Target, a GreA/GreB family elongation factor from Myxococcia: MDVKSHFIEELKQVYRDRIASAGRAESEAAAEADQVHADARQREDAKSAAMLGRLESGHRRRRRQAVAEMESLLEFAEKGLRRFAAADRVDLGALVDVRIEDDGGEEERTLFFLPVGAGAELAGPGGDGWVQVVTPRSPVGKALLRARAGDSFEIVIDGRDREWTVVDVG
Binder, the starting minibinder of 66 residues: SKVKEDALAYLRELIKNYDLDRVELIMFMLDYLDKNHPGATFEEQLEAIEYALVQTGRMKEGRLVN

Structure prediction before any mutation:
């Protein structure tokens, strides 16, 4: 299994965990609502049941969103992960090495440019070398799209202005 | 397994009666398995759903589970 396929499997596990967690929360809210309804015929308990029903709807919406995002990831991966040459521009499926600098120093990160999964941190094979998932919709993703190795941009996150440099595209 | 065969039978009824996309099919199957196979683990549910989707030509093996 190549390294990109490994990261895709790690992200699938993130979504499986989210689907399971939202499902448990939905079931717990539904069961609590049923118990409140069964135990009381009083008007006071109607408010409690209505609130629990809205909470259940929120959990079901989260579960559906996790399923939909996992499906998008599967469809993307089914088309085959593109091979990038060092001179290629960043696009979906790229692993991007970046250097991030400010007055306090510098750090290096590897980003995986994907259609879903923004902010997920994925462990590499054997636990070595992790990546952070970036999508085209974030400020970092918008700046990175179509960038080449050597390109730099300043991005403000939480009031901090840092210079991001693309070191490698693969 | 009985969970896999039940998931497949249920999926075939869904396809026969409705025009649903894959996300909707997965959601309906999760709901069904939660209710009708409460002893099944989440991993077993996903295995059964993948099995059903593969058997009906809607998914390739190894997509939903490791």
């Amino acid at each position: 299994m190549d390294v990109k396929s490994h990261f895709i499997e790690e992200l699938k596990q993130v979504y499986r965990d989210r689907i399971a967690s939202a499902g448990r929360a939905e079931s717990e809210a539904a069961a609590e609502a049923d118990q409140v309804h069964a135990d009381a015929r009083q008007r006071e308990d109607a408010k409690s049941a209505a609130m629990l029903g809205r909470l259940e709807s929120g959990h079901r919406r989260r579960r559906r969103q996790a399923v939909a995002e996992m499906e998008s990831l599967l469809e993307f991966a089914e088309k085959g992960l593109r091979r990038f040459a060092a001179a290629d521009r960043v696009d979906l499926g790229a692993l991007v090495d970046v250097r991030i600098e400010d007055d306090g120093g510098e750090e290096e990160r590897t980003l995986f440019f994907l259609p879903v999964g923004a902010g997920a941190e994925l462990a590499g094979p054997g636990g070595d070398g992790w990546v952070q998932v970036v999508t085209p919709r974030s400020p970092v993703g918008k700046a990175l799209l179509r960038a080449r190795a050597g390109d730099s941009f300043e991005i403000v996150i939480d009031g901090r202005d840092r210079e991001w440099t693309v070191v490698d595209v693969g | 397994s009985k969970v896999k065969e039940d998931a497949l039978a249920y999926l075939r009824e869904l396809i026969k009666n409705y025009d649903l996309d894959r996300v909707e099919l997965i959601m309906f199957m999760l709901d069904y398995l939660d209710k009708n196979h409460p002893g099944a683990t989440f991993e077993e549910q996903l295995e059964a759903i993948e099995y059903a989707l593969v058997q009906t030509g809607r998914m390739k093996e190894g997509r939903l589970v490791n």

The binder sits across two target helices. One offers E9, K12, R16, I19 and A20; the other runs from R60 to E78 and alternates basic residues (R60, R63, R64), greasy ones (V67, A68, M70, L74) and acidic ones (E71, E75, E78). The binder answers with its helix 2 (R22 to D34), two residues of helix 3 (F42 and L46) and its C-terminal loop (G62 to N66). All structures here are modelled, and whether a mutation helps or hurts binding is likewise a computed judgement, not a measurement.

Start in the loop. L64 of the binder bonds through its backbone to the target's R16, and its side chain is greasy. What happens if that side chain becomes acidic, in the variant L64D?

Result: the variant ranks far worse, and the starting design remains the best design so far. The model no longer finds a placement it trusts, so there are no new contacts to read. Either residue has a backbone, so the trouble probably lies in the side chain: a charge replaces a greasy group.

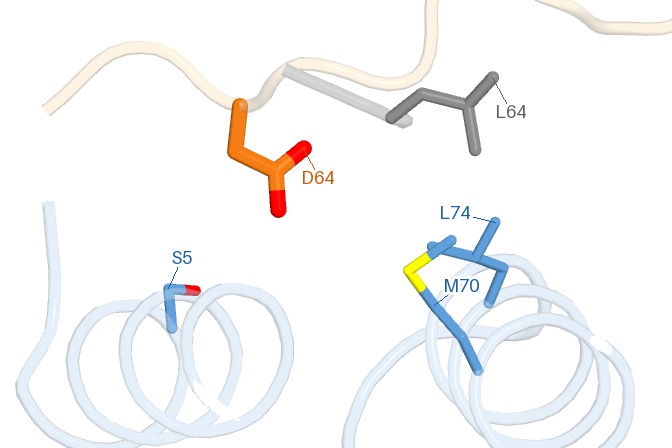
L64D laid onto the earlier design's pose, with the old side chain gray, the new one orange and the target's S5, M70 and L74 blue. The close-ups each come from a single predicted structure, whose polar contacts are dashed; a bond that most other predictions lack is treated as absent in the text.

Now helix 2, where the binder's I26 rests against the target's V67. Does a smaller, more polar residue serve there, as in I26T?

Result: this variant is less likely to bind, by the model, and is not kept. T26 still touches V67, but elsewhere the backbone bond from the binder's R63 to the target's K12 disappears. Threonine has less greasy surface than isoleucine, which may make it a poorer partner for V67.

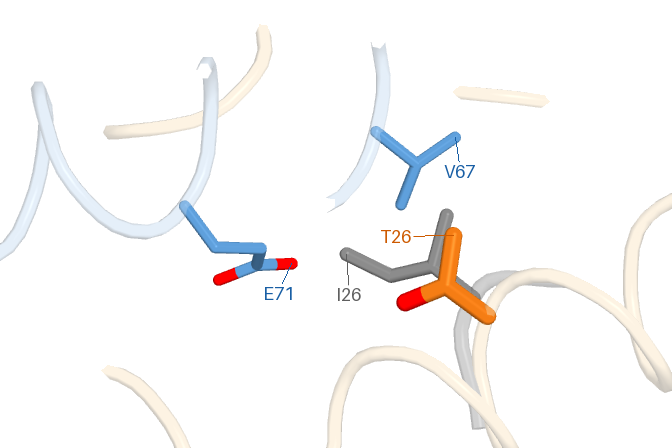
I26T beside the target's V67 and E71.

One turn earlier lie two charged residues. The binder's R22 lies against the target's E71 and pairs with its charge, while the binder's E24 forms a salt bridge with the target's R64. Can both charges go, in R22Y/E24Q?

Result: the double variant is predicted to diminish binding severely, so the best design so far is unchanged. No reliable pose comes back. Both mutations remove a charge that faced an opposite one, a plausible cause, though the pair cannot say which loss matters more.

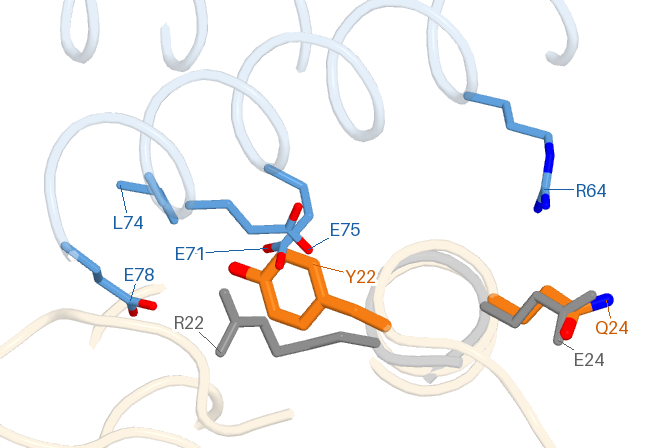
R22Y/E24Q laid onto the earlier design's pose, with the target's R64, E71, L74, E75 and E78.

Back in the loop, the binder's R63 bonds by its backbone to the target's K12, lies along L74 and E78, and pairs with the charge of E78. Its neighbor V65 makes only a glancing contact with R16. Would two aromatic rings grip better, in R63Y/V65Y?

Result: far worse, in the model's ranking, and neither mutation is carried forward. The predicted complex loses its definition. Tyrosine at 63 gives up the positive charge that met E78, and tyrosine at 65 is much bulkier than valine; either could contribute, and nothing here separates them.

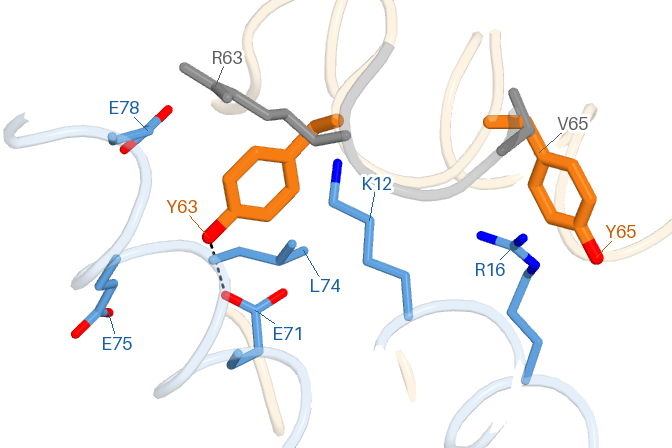
R63Y/V65Y near the target's K12, R16, E71, L74, E75 and E78.

The binder's E24 now changes alone. Its one listed contact is the salt bridge to the target's R64. What does a large, greasy ring do in its place, in E24F?

Result: binding is predicted to fall sharply, and E24 stays. Again the model cannot settle on a pose. Phenylalanine cannot pair with an arginine's charge as glutamate does, and that is the likeliest reason.

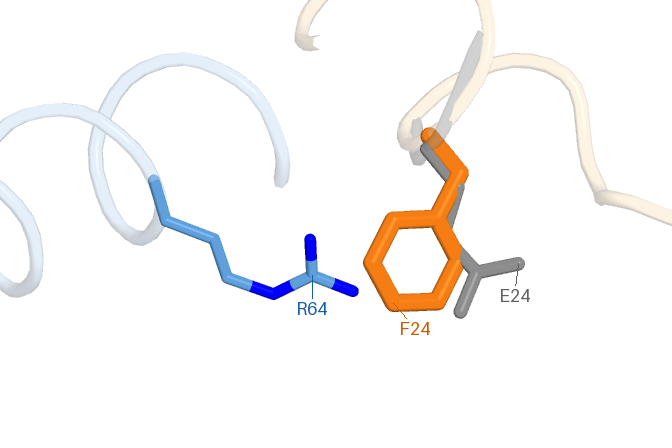
E24F laid onto the earlier design's pose, with the target's R64.

Suppose I26, against the target's V67, becomes leucine, a residue of the same size and greasiness, while L64, with its backbone bond to R16, becomes aspartate. How does I26L/L64D fare?

Result: the variant ranks far worse, and the best design so far holds its place. The binding pose is lost, just as it is with L64D alone. That mutation is enough to account for the failure, so this variant says little about leucine at 26.

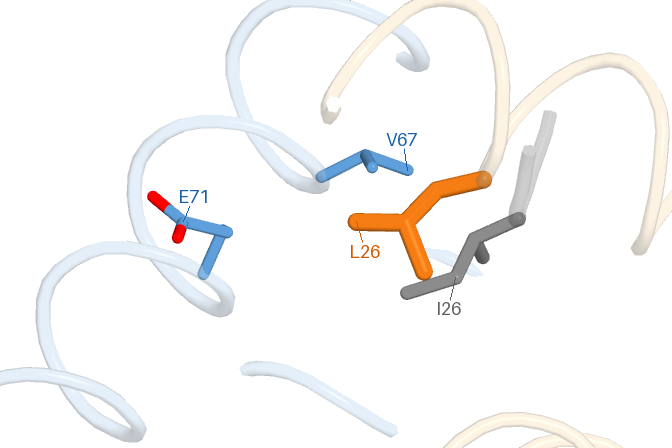
I26L beside the target's V67 and E71.

Helix 3 brings its own anchor: the binder's F42 lies against the target's R16, I19 and A20. What if it becomes aspartate while R22, the partner of E71, becomes tyrosine, in R22Y/F42D?

Result: by the model, this variant is much less likely to bind, and both original residues stay. No dependable contacts remain. An acidic group is a poor match for I19 and A20, even with R16 nearby, but the lost arginine at 22 may share the blame.

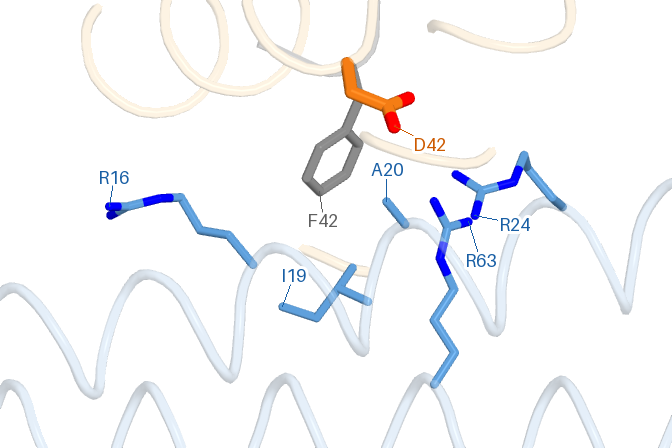
F42D laid onto the earlier design's pose, with the target's R16, I19, A20, R24 and R63.

At the very end of the binder, N66 makes a hydrogen bond to the target's R16. Threonine is similar in size but has a hydroxyl in place of the amide. Is N66T an even trade?

Result: this variant ranks better and becomes the best design so far, with T66 carried forward. The contacts do not explain it: T66 only grazes R16, the hydrogen bond is gone, and the binder's V23 no longer touches V67. The gain stands without a visible cause.

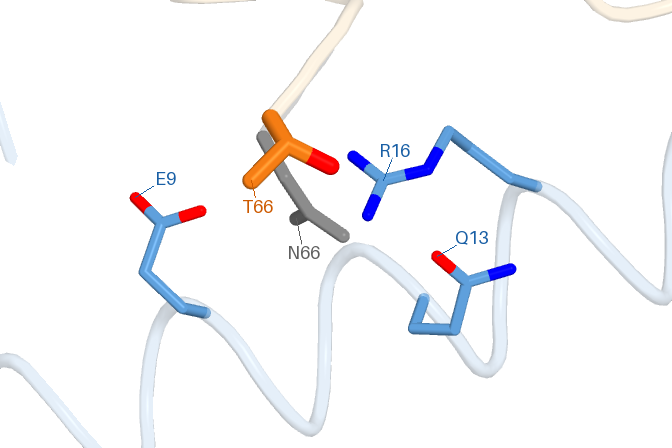
N66T near the target's E9, Q13 and R16.

In this new background the binder's R22 pairs with both E71 and E78 of the target, and F42 still covers R16, I19 and A20. Are gentler swaps tolerated, with R22 made polar but neutral and F42 made greasy but not aromatic, in R22Q/F42L?

Result: no; predicted binding drops by a large margin, and the best design so far stands. The model offers no firm pose. Glutamine lacks the charge that faced two acids, and leucine lacks the flat ring, but the two effects cannot be told apart.

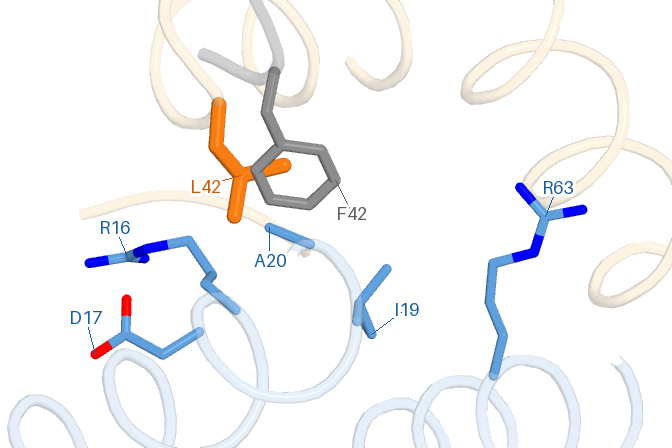
F42L near the target's R16, D17, I19, A20 and R63.

Next comes a residue away from the interface. The binder's D19, in the loop before helix 2, has no steady contact with the target, and T66 just brushes R16. What follows from D19P/T66A?

Result: the pair is predicted to boost binding, and both mutations are carried forward. P19 still touches nothing lasting, and A66 only skims Q13 and R16. Proline is a stiff residue and might steady the loop, but the contacts do not show this, nor which mutation helps.

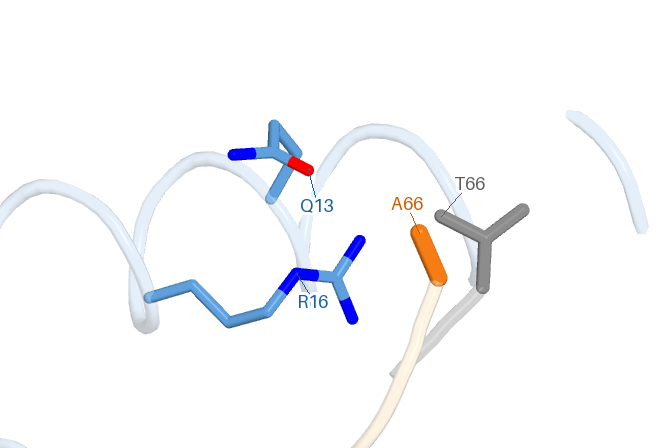
T66A near the target's Q13 and R16.

Consider the binder's D31, which forms a salt bridge with the target's R60, and R63, which keeps its backbone bond to K12 and lies against L74. Can they become a broad aromatic and a small polar residue, in D31W/R63N?

Result: the variant ranks far worse, and D31 and R63 both remain. Its pose is not trustworthy. Losing the negative charge opposite R60 is a reasonable suspect, but the change at 63 came with it and cannot be cleared.

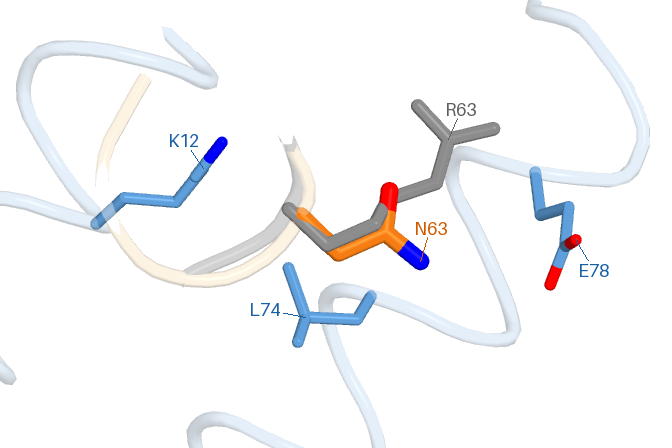
R63N laid onto the earlier design's pose, with the target's K12, L74 and E78.

R22 is still paired with the target's E71, and L30, further along helix 2, lies against the target's R63. What if the first turns aromatic and the second shrinks to a more polar residue, in R22F/L30T?

Result: binding is much less likely, by the model, and the best design so far is untouched. The interface cannot be placed with confidence. Phenylalanine leaves E71 without its opposite charge, which probably hurts; the share due to L30T is unknown.

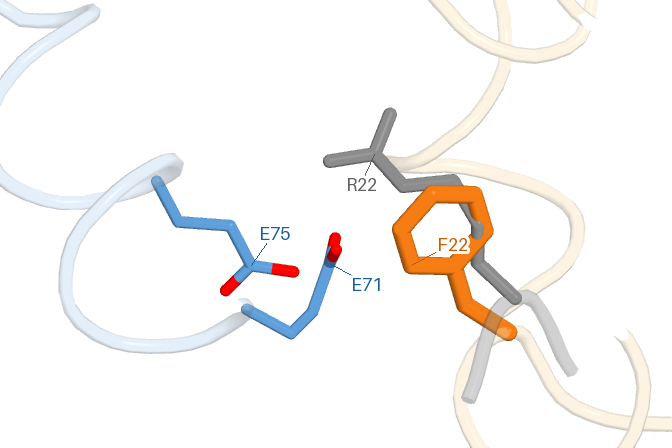
R22F laid onto the earlier design's pose, with the target's E71 and E75.

Two more positions move together. The binder's D34 forms a salt bridge with the target's R63, and the binder's own R63 bonds through its backbone to K12 and lies on L74. How does D34E/R63L do, with one acid lengthened and one base made greasy?

Result: it ranks better and is now the best design so far, with E34 and L63 both kept. E34 holds the salt bridge, and L63 keeps the backbone bond while resting on E78. M27 gains contact with R60 and L64 with M70, though L30 lets go of the target's R63. Keeping the acid's charge plausibly preserves that pairing, but the gain belongs to the pair.

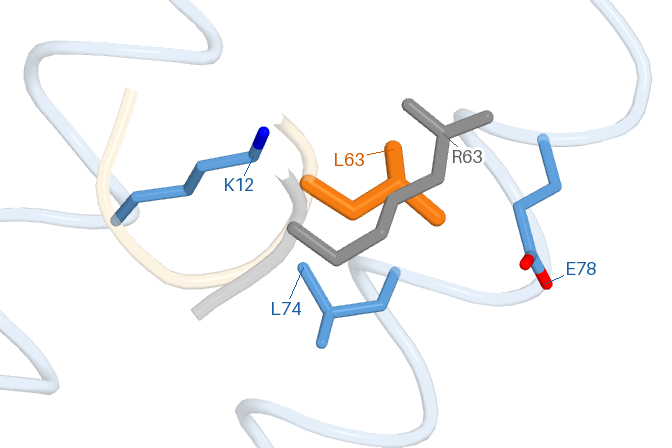
R63L near the target's K12, L74 and E78.

M27 of the binder now lies across R60, R64 and V67 of the target, and L63 holds K12 by its backbone and touches E78. Does M27N/L63F improve on this, with a polar residue on the helix and a ring in the loop?

Result: far from it; the variant is predicted to diminish binding heavily and is set aside. N27 gains a hydrogen bond to the target's R63 and still touches R64 and V67, while F63 reaches L74 but loses K12. E34 loses its salt bridge, D31 takes up R63 but comes near the like charge of the target's E26, and F42 and L46 both leave R16. Asparagine is smaller and less greasy than methionine, which may weaken the helix contact, but F63 could be equally at fault.

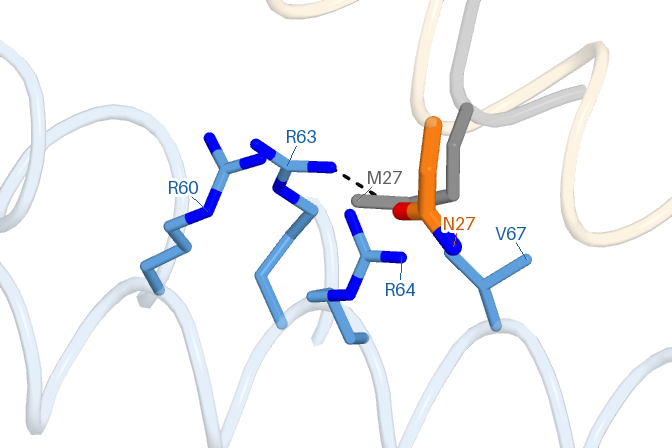
M27N near the target's R60, R63, R64 and V67.

Can the loop take a ring that carries a hydroxyl, with a polar residue back at the end? In L63Y/A66N, the outgoing L63 bonds by its backbone to K12 and rests on E78, and A66 lightly meets E9 and R16.

Result: the variant ranks far worse, so L63 and A66 stay. Yet Y63 keeps the backbone bond and touches both L74 and E78, N66 grazes the same residues as before, and V23 regains V67. The contacts give no explanation for so large a drop.

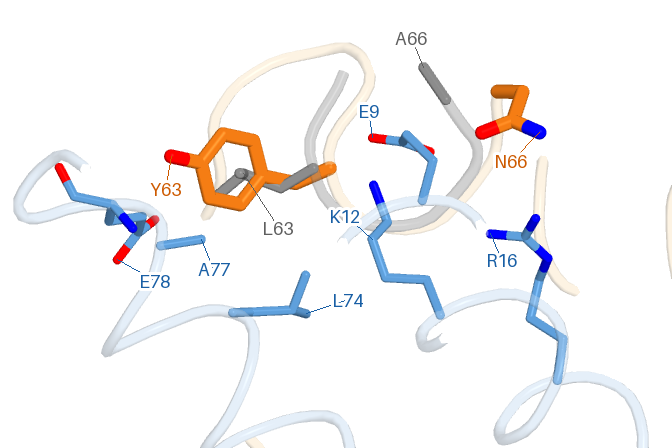
L63Y/A66N near the target's E9, K12, R16, L74, A77 and E78.

Finally, the binder's E34 and its salt bridge to the target's R63. Glutamine has nearly the same size and shape but no charge. Is shape enough, in E34Q?

Result: not quite, by the model: the variant ranks worse, and E34 is kept. Q34 makes a hydrogen bond to R63 instead, and D31 adds a salt bridge to the same arginine, without making up the difference. With size nearly constant, the missing negative charge is the likely reason.

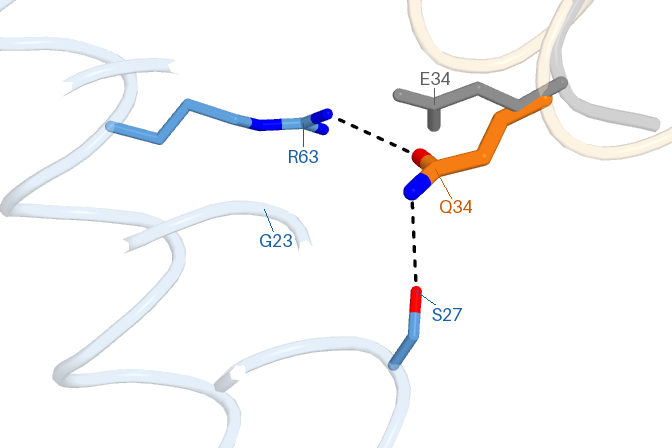
E34Q near the target's G23, S27 and R63.

The best design overall is therefore the one carrying D19P, D34E, R63L and N66A, and it ranks far better than the start: SKVKEDALAYLRELIKNYPLDRVELIMFMLDYLEKNHPGATFEEQLEAIEYALVQTGRMKEGLLVA

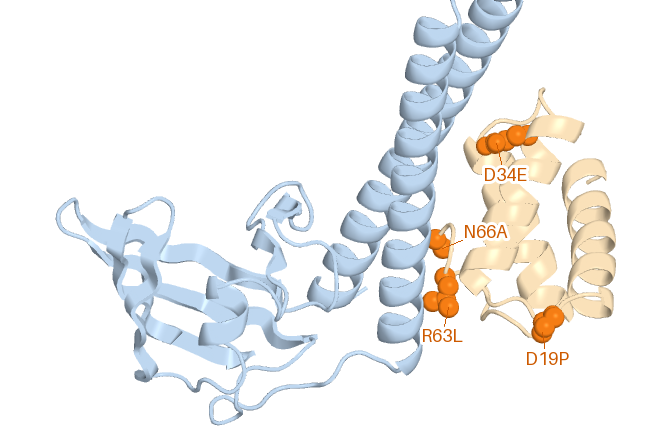
The whole final complex, target pale blue and binder pale orange, with the side chains that differ from the start as orange spheres.

What does this target want from a binder? On helix 2, the predictions favor charges that answer its own. Acids suit the arginine-rich stretch: E34 opposite R63, where both the loss of charge and its benefit are seen most cleanly, and D31 opposite R60, tested only alongside another mutation. E24 also looks worth keeping, since E24F alone fails badly. Arginine at 22 faces E71 and E78, and tyrosine, glutamine and phenylalanine all fail there, though always in company.

Between the charges, greasy side chains are favored: isoleucine at 26 over V67, and, less certainly, methionine at 27. On helix 3, phenylalanine at 42 covers R16, I19 and A20; aspartate and leucine both fail there, each beside a change at R22. In the loop, L64 should stay greasy, and aspartate there is clearly to be avoided. Leucine at 63 belongs to a winning pair, while tyrosine, phenylalanine and asparagine appear only in losing ones. The last residue seems to need no strong contact: threonine improves on asparagine by itself, and alanine arrives with a further gain shared with D19P.